Q: The target is D,D-heptose 1,7-bisphosphate phosphatase from Sphingomonadaceae, and the binder is a nanobody. Residues are numbered sequentially along each chain.
Target sequence: MPKKVAFLDRDGVINVDIGYLHRVEDLAYLPNALAGAARLVDLGYALVVTTNQSGIGRGFYDAAAFETLMHRIGADFARNGAPLLAVYHCPHLPEAGCSCRKPSPGMLLQAAREQDIDLAASVMIGDKMSDLEAARAAGVGRGILIGSQGIEQLGSNETAVPDLVAAADWMEARDGHQIGAMDALKQLRD
Starting nanobody sequence: QVQLQESGGGLVQAGGSLRLSCAVSGIIVSYADMYWYRQAPGKQRELVAIIFSNGRTNYADSAKGRFTISRDNTKNTVYLQMDNLKPEDTAVYYCNAEYDDRDYWGQGTQVTVSS

The two are predicted to dock like this:
Amino acid sequence: MPKKVAFLDRDGVINVDIGYLHRVEDLAYLPNALAGAARLVDLGYALVVTTNQSGIGRGFYDAAAFETLMHRIGADFARNGAPLLAVYHCPHLPEAGCSCRKPSPGMLLQAAREQDIDLAASVMIGDKMSDLEAARAAGVGRGILIGSQGIEQLGSNETAVPDLVAAADWMEARDGHQIGAMDALKQLRD
Amino acid sequence: QVQLQESGGGLVQAGGSLRLSCAVSGIIVSYADMYWYRQAPGKQRELVAIIFSNGRTNYADSAKGRFTISRDNTKNTVYLQMDNLKPEDTAVYYCNAEYDDRDYWGQGTQVTVSS
């Protein structure tokens, strides 16, 4: 059966965005990132990271440094009940004309093919409008903006929240609203 | 439309100073990562300095201790103060903004350092 997924941006969603984070010793998680990720898993979402990493194309670090950092993040997430299903990245410069750099949907579409994802049942969580634009282009059903940059551009089935726990709360309310309505109808019949 | 316009280049003697400006319209500079690059004739474009949206800065080794990147949010302008200039600093200097995962470039300003 196709999976429902929470697509996560890395910088500004999972970790503090220090610009070109690539070393484990510089890693700092945002408040509630691990707890919120675990909550999303408890709601039935698998986790997939999709991240633009132009620092590789710029020559600031290489793919091996990125992979080492993501192994640490993956281990920390797994220990906190939030295992990552997959990680996708775009290493290209913005001017490279690639198909993977957000706001292009390429990484989301690749993940859907490789991981058997139901995009319409899935959510994108990012800190930039380019994340939500990629999600829209891929047909991802919901979008969540961490923070306020671009909040005036949000559409239906999108919201803005301060962190991943608040993102999970919003998703639970949407899922629970349908369940709560059915429970209320059952109570009236009884 | 986003536009970046560099100014302040010119001819200067070795040991001298220049201040480059990058006037930005169409985005707010404090929401972008702002870069200075340079390209000498026959060379690849190379990074000189970064000021991130959060105000942190970073410098190429060749620029450390001599160049200072800064911004003025009220003028929506980014600066590169270049001190103790050397002939090898001769290049076209480009302003670049990264905003919402998109790149924007200025047309460049020539800096020439004579011995």
The structures and the outcomes discussed here are computed, not measured in any experiment. Trial 1 makes the substitution Arg56→Glu in CDR2. How does it compare with the starting design?

A: Its predicted affinity is far lower, so the starting design stays the current lead. There, the binder's Arg56 hydrogen-bonds to the backbone of the target's Ile18 and lies against that residue. With Glu56, the model finds no dependable placement, so no new contacts can be read. The swap from a positive to a negative side chain is a likely reason.

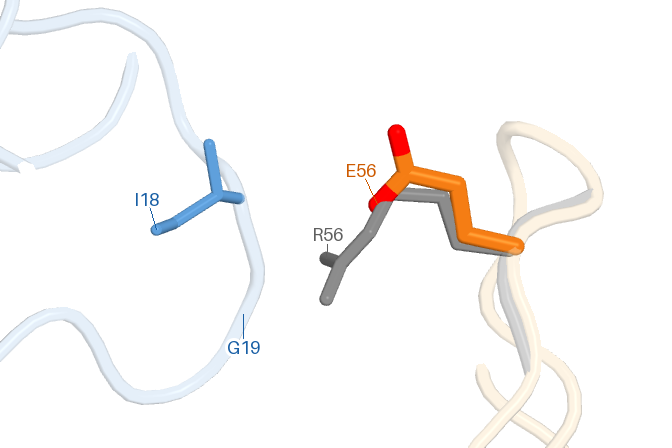
Arg56→Glu, laid onto the earlier design's pose, with the old side chain in gray, the new one in orange and target residues Ile18 and Gly19 in blue. Throughout, dashed lines are the polar contacts of just the one model drawn; the text goes by what most predictions agree on, which may be fewer bonds.

Q: Trial 2 turns to CDR3 with Asp100→Ser. What happens?

A: Computed binding drops sharply, and the lead is unchanged. Asp100 hydrogen-bonds to the backbone of the target's Met129 and Ser130 and to the Ser130 side chain, and it rests against both residues. It also sits near Glu133, a like charge. The variant has no reliable predicted pose. Serine is smaller than aspartate, and may be too short to replace these contacts.

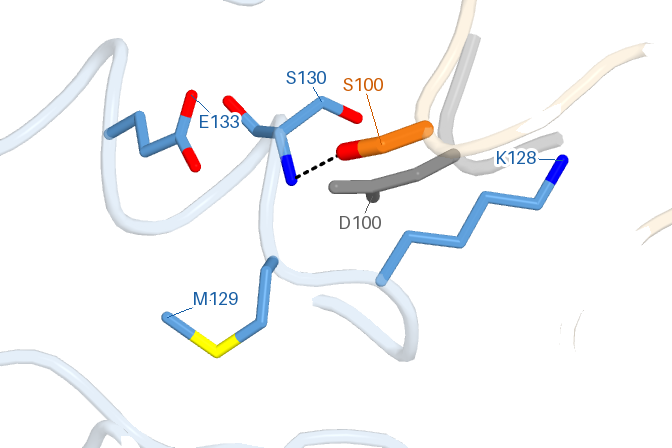
Asp100→Ser beside target residues Lys128, Met129, Ser130 and Glu133.

Q: Trial 3 returns to CDR2 with Arg56→Ile. Does a nonpolar side chain suit this spot?

A: Apparently not: this is a poorer predicted binder than the current lead, and it is not carried forward. Arg56 makes the same contacts with the target's Ile18 as before, while Ile56 has no trustworthy modelled position. Isoleucine's side chain cannot form a hydrogen bond, which probably counts against it here.

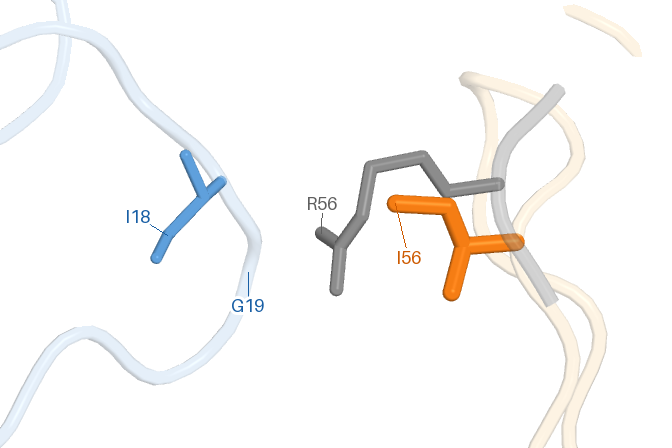
Arg56→Ile beside target residues Ile18 and Gly19.

Q: Trial 4 is Asp103→Val in CDR3. How does the valine do?

A: Predicted binding is stronger, and Val103 enters the current lead. Asp103 lies against the target's Pro94 but has a like charge, Glu95, close by. Val103 contacts both residues without that charge clash, a plausible source of the gain.

Other contacts shift too. The binder's Tyr35 gains a hydrogen bond to Arg58, Trp105 gains one to Glu95, and Arg56 gains one to the backbone of Gly19. Arg56 no longer lies against Ile18, nor Phe52 against Gly19.

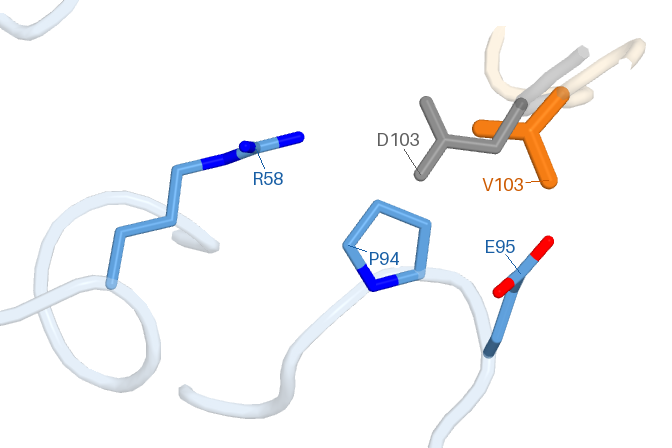
Asp103→Val beside target residues Arg58, Pro94 and Glu95.

Q: Trial 5 tests Arg102→Tyr, also in CDR3. What is the result against the new lead?

A: Much weaker predicted binding; the lead keeps Arg102. That arginine forms a salt bridge with the target's Glu133. Tyrosine is neutral and cannot form one, which likely explains much of the loss. The model gives Tyr102 no clear resting place.

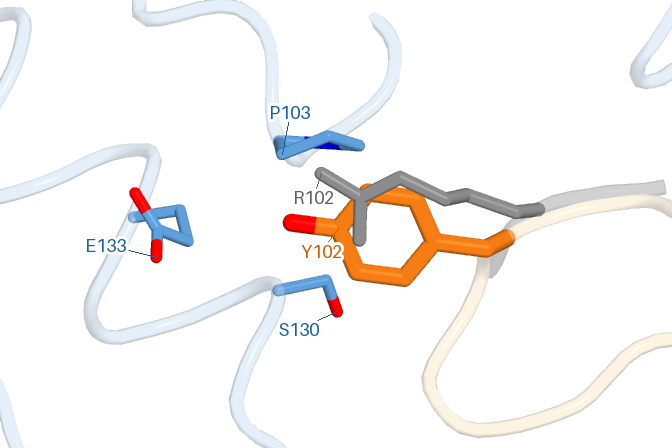
Arg102→Tyr beside target residues Pro103, Ser130 and Glu133.

Q: Trial 6 is next door: Asp101→Tyr. Can an aromatic residue stand in there?

A: The prediction says no, by a wide margin, and the substitution is dropped. Asp101 is heavily engaged. Its side chain hydrogen-bonds to the target's Asn52 and Ser130 and forms a salt bridge with Arg101, while its backbone makes another hydrogen bond to Arg101. It also touches Ser130, and tolerates a like charge, Asp131, nearby. Tyr101 has no dependable pose. Losing the negative charge that pairs with Arg101 is the likeliest problem.

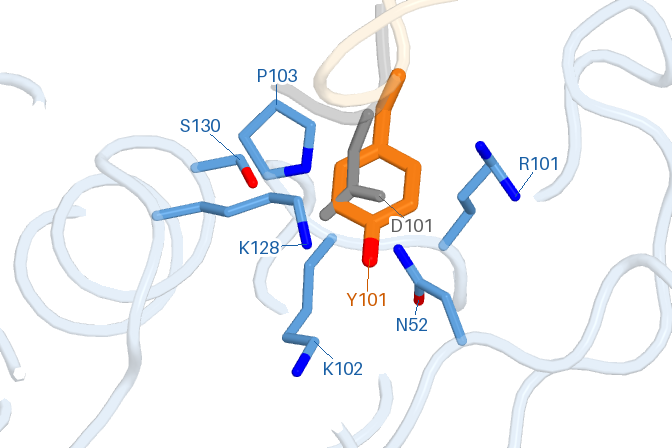
Asp101→Tyr beside target residues Asn52, Arg101, Lys102, Pro103, Lys128 and Ser130.

Q: Trial 7 is Phe52→Leu in CDR2. What does trimming the ring do?

A: Computed binding goes up, and Leu52 is carried forward. The contacts do not explain why. Phe52 lies against the target's Tyr20, whereas Leu52 only grazes Ile18, Gly19 and Tyr20. Two hydrogen bonds also disappear: Tyr35 to Arg58, and Arg56 to the backbone of Gly19.

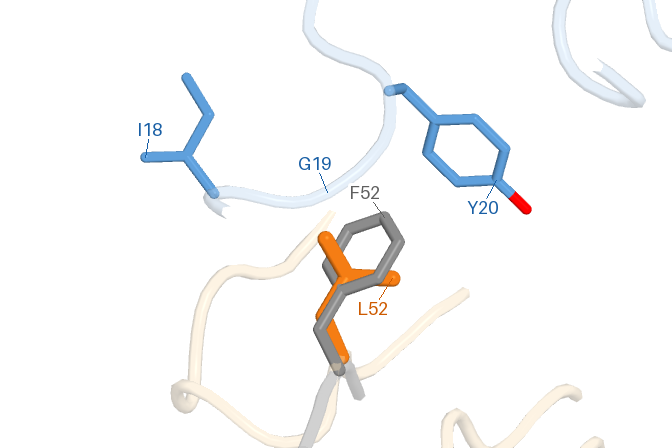
Phe52→Leu beside target residues Ile18, Gly19 and Tyr20.

Q: Trial 8 is the neighbouring Ser53→Arg. How does it fare?

A: This is a better predicted binder, so Arg53 joins the current lead. Ser53 has no lasting contact with the target. Arg53 forms a salt bridge with Asp17, though Lys128 places a like charge nearby. Meanwhile, Leu52 settles against Gly19, and Asp100 hydrogen-bonds to the Ser130 side chain. The new charge pair may help, but its share cannot be separated from these other changes.

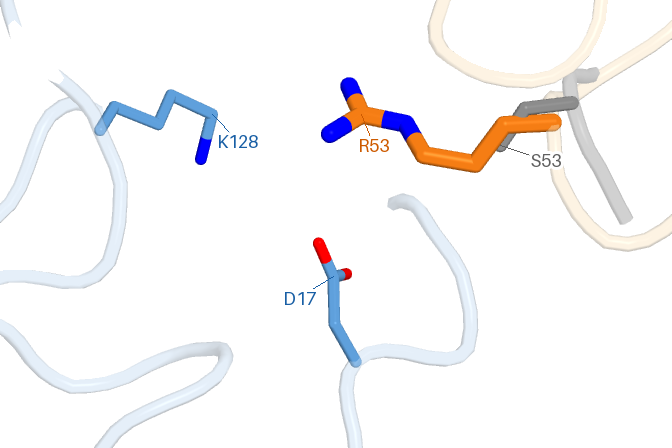
Ser53→Arg beside target residues Asp17 and Lys128.

Q: Trial 9 combines three substitutions: Tyr31→Leu and Tyr35→Trp in CDR1, and Glu98→Thr in CDR3. What is their joint effect?

A: Predicted affinity is far lower, and none of the three is kept. In the lead, Tyr31 lies against the target's Gln149. Tyr35 hydrogen-bonds to Tyr20 and rests on Arg58, and Glu98 forms salt bridges with Arg58 and Arg101. All three replacements lack a reliable modelled placement. Threonine cannot supply Glu98's charge, which may contribute, but the trial does not show which substitution does the damage.

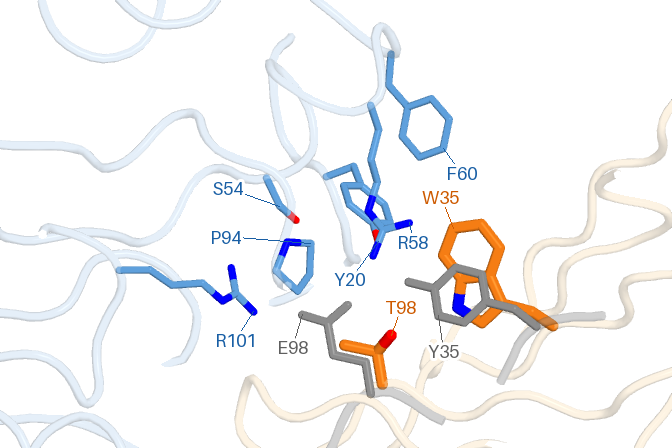
Tyr35→Trp and Glu98→Thr beside target residues Tyr20, Ser54, Arg58, Phe60, Pro94 and Arg101.

Q: Trial 10 revisits position 101 with Asp101→Gly. What does the smallest residue do?

A: It brings another large fall in computed binding, so Asp101 stays. The aspartate still has its salt bridge with the target's Arg101 and its hydrogen bonds to Asn52, Ser130 and Arg101. Gly101 has no settled pose. Glycine, like the tyrosine tried earlier, carries no negative charge, which fits both results.

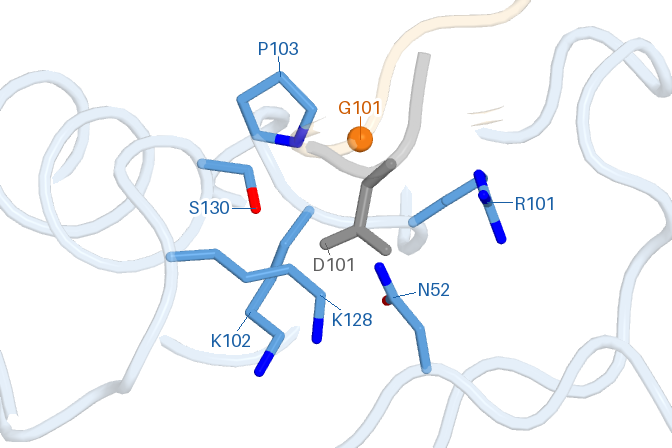
Asp101→Gly, laid onto the earlier design's pose, beside target residues Asn52, Arg101, Lys102, Pro103, Lys128 and Ser130.

Q: Trial 11 is Arg56→Asn. How does this polar, uncharged side chain compare?

A: Predicted binding is essentially unchanged, and the lead retains Arg56. In the current lead, Arg56 hydrogen-bonds to the backbone of the target's Gly19. Asn56 merely brushes Ile18. Asparagine remains polar without bringing a negative charge, which may be why it is tolerated where glutamate and isoleucine are not.

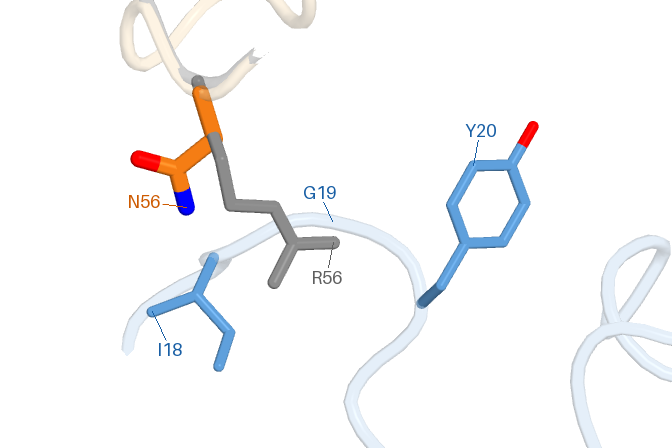
Arg56→Asn beside target residues Ile18, Gly19 and Tyr20.

Q: Trial 12 is Asn54→Ser, again in CDR2. Does it matter?

A: Hardly: the prediction is level with the current lead, and Asn54 stays. Asn54 hydrogen-bonds to the backbone of the target's Ile18, while the smaller Ser54 has only light contact with that residue. That hydrogen bond therefore seems dispensable in this setting.

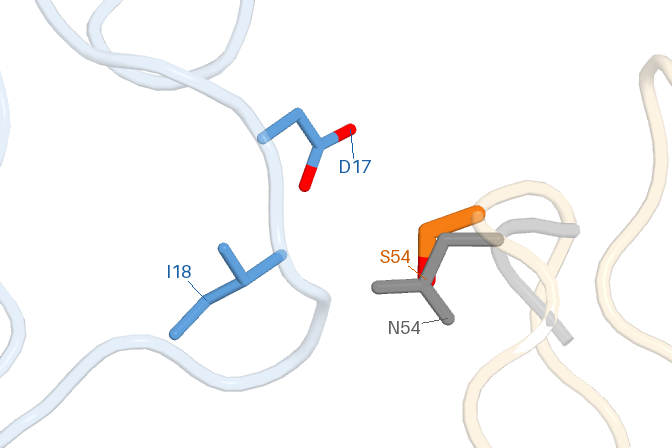
Asn54→Ser beside target residues Asp17 and Ile18.

Q: Trial 13 joins Arg56→Asn in CDR2 with Asp100→Asn and Val103→Ala in CDR3. What is the combined outcome?

A: There is no real change in predicted affinity, and the set is not adopted. Asn56 again just brushes the target's Ile18. Asp100 gives up its hydrogen bonds to Met129 and Ser130; Asn100 lightly touches both, along with Pro103, Lys128 and Gln149. Ala103 still rests on Pro94 and Glu95, as Val103 does. Small individual effects could cancel, so the trial does not prove each substitution neutral.

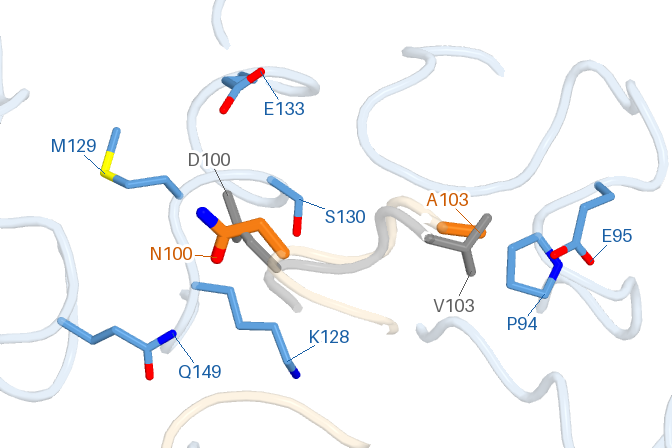
Asp100→Asn and Val103→Ala beside target residues Pro94, Glu95, Lys128, Met129, Ser130, Glu133 and Gln149.

Q: Trial 14 pairs Tyr31→Thr in CDR1 with Asn58→Ile in CDR2. Where does that leave the design?

A: Computed binding rises, and both substitutions are carried forward. Tyr31 lies against the target's Gln149, which Thr31 only skims. Asn58 has no stable target contact, but Ile58 rests against Tyr20. Asp100 loses its hydrogen bond to the Ser130 side chain. The new nonpolar contact at position 58 may account for the gain, though the pair is untested separately here.

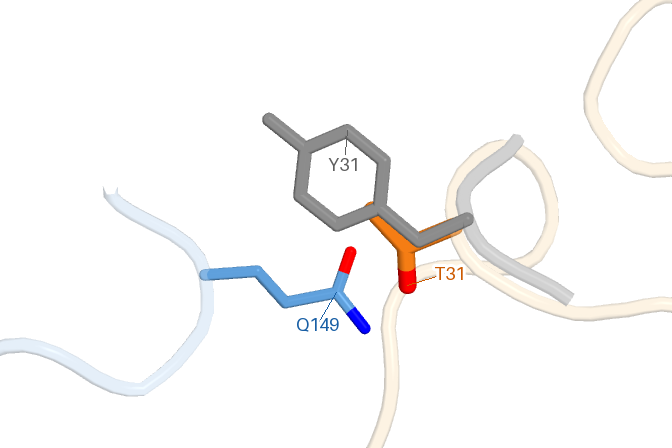
Tyr31→Thr beside target residue Gln149.

Q: Trial 15 takes Asp100→Asn alone. How does it compare?

A: It is about equal to the current lead in predicted binding, and Asp100 remains. The aspartate hydrogen-bonds to the backbone of the target's Met129 and Ser130, with Glu133's like charge nearby. Asn100 makes only light contact with Lys128, Met129, Ser130 and Gln149. Asparagine is close to aspartate in size, unlike serine, which may explain why it is better tolerated.

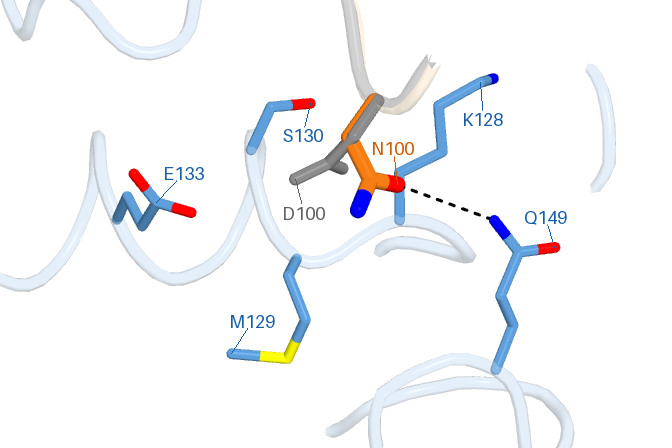
Asp100→Asn beside target residues Lys128, Met129, Ser130, Glu133 and Gln149.

Q: Trial 16 makes three CDR1 substitutions: Val29→Phe, Thr31→Tyr and Tyr35→His. What do they do together?

A: Together they give a better predicted binder, and all three enter the current lead. Neither Val29 nor Phe29 has a lasting target contact. Tyr31 again lies against the target's Gln149. Tyr35 had hydrogen bonds to Tyr20 and Arg58, but His35 only grazes Arg58. Elsewhere, Ile58 gains contact with Phe60, while Tyr99 leaves Gln149. The restored Tyr31 contact may help, but no single substitution can take the credit.

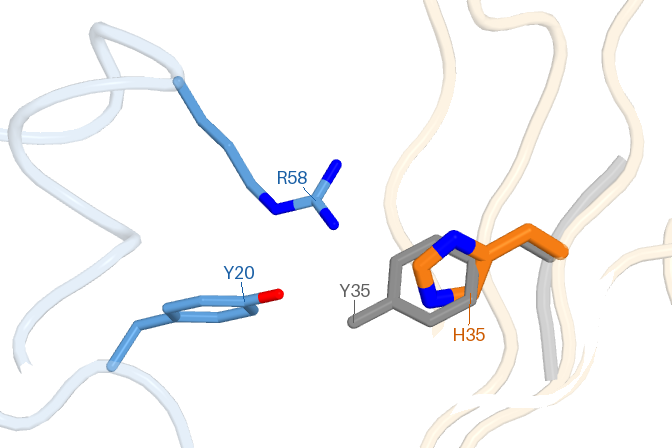
Tyr35→His beside target residues Tyr20 and Arg58.

Q: Trial 17 is Ile58→Asn, on its own. What is the effect?

A: Predicted binding is weaker, so Ile58 stays. Ile58 lies against the target's Tyr20 and Phe60; Asn58 keeps only the Phe60 contact. A polar side chain probably suits these aromatic neighbours less well. There are distant changes too: Val103 and Trp105 lose their contacts with Glu95, while Ile50 gains one with Arg58.

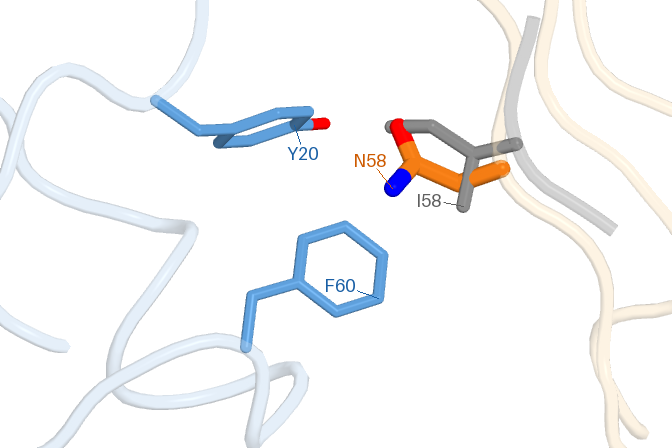
Ile58→Asn beside target residues Tyr20 and Phe60.

Q: Trial 18 is Arg53→Glu. What follows from reversing this charge?

A: Predicted affinity barely moves, and Arg53 is retained. Arg53 has its salt bridge with the target's Asp17 and a like charge, Lys128, nearby. Glu53 makes no steady contact with the target. The salt bridge therefore looks nonessential in this lead.

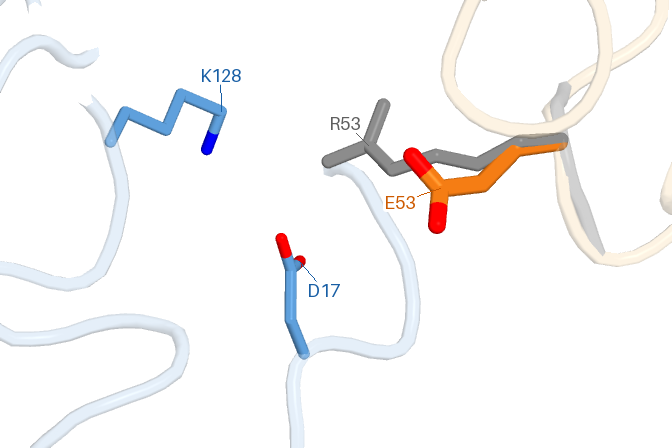
Arg53→Glu beside target residues Asp17 and Lys128.

Q: Which design is best overall, and how does it differ from the start?

A: The lead set in trial 16 remains the best. It carries Val29→Phe, Tyr35→His, Phe52→Leu, Ser53→Arg, Asn58→Ile and Asp103→Val; position 31 is back to its original tyrosine. Its predicted binding is far stronger than the starting design's.
Final nanobody sequence: QVQLQESGGGLVQAGGSLRLSCAVSGIIFSYADMHWYRQAPGKQRELVAIILRNGRTIYADSAKGRFTISRDNTKNTVYLQMDNLKPEDTAVYYCNAEYDDRVYWGQGTQVTVSS

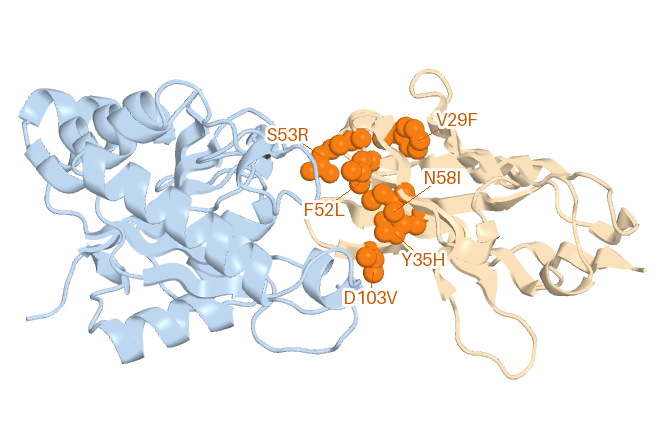
The whole final complex, with the target in pale blue, the binder in pale orange and the side chains that differ from the start as orange spheres.

Q: What, then, does this target want from a binder?

A: The predictions favor a CDR3 with well-placed charges. Position 101 needs aspartate, facing the target's Arg101, Asn52 and Ser130; both uncharged replacements fail badly. Position 102 favors arginine, opposite Glu133, over tyrosine. Glu98 pairs with Arg58 and Arg101 and is worth keeping, though it was tested only in a group. At position 100, aspartate and asparagine perform alike, while the smaller serine does poorly.

Beside Pro94 and Glu95, position 103 favors a small nonpolar side chain over aspartate. Valine is supported directly, alanine only within a neutral combination.

In CDR2, position 58 favors isoleucine against Tyr20 and Phe60. Leucine beats phenylalanine at position 52, for reasons the contacts leave open. Position 56 accepts arginine or asparagine, but glutamate and isoleucine are best avoided. Positions 53 and 54 look more forgiving: arginine and glutamate perform alike at 53 in the final design, as do asparagine and serine at 54 in an earlier lead.

CDR1 is less certain because its substitutions always came in groups. Tyr31 and His35 belong to the best design, but their separate contributions are unknown.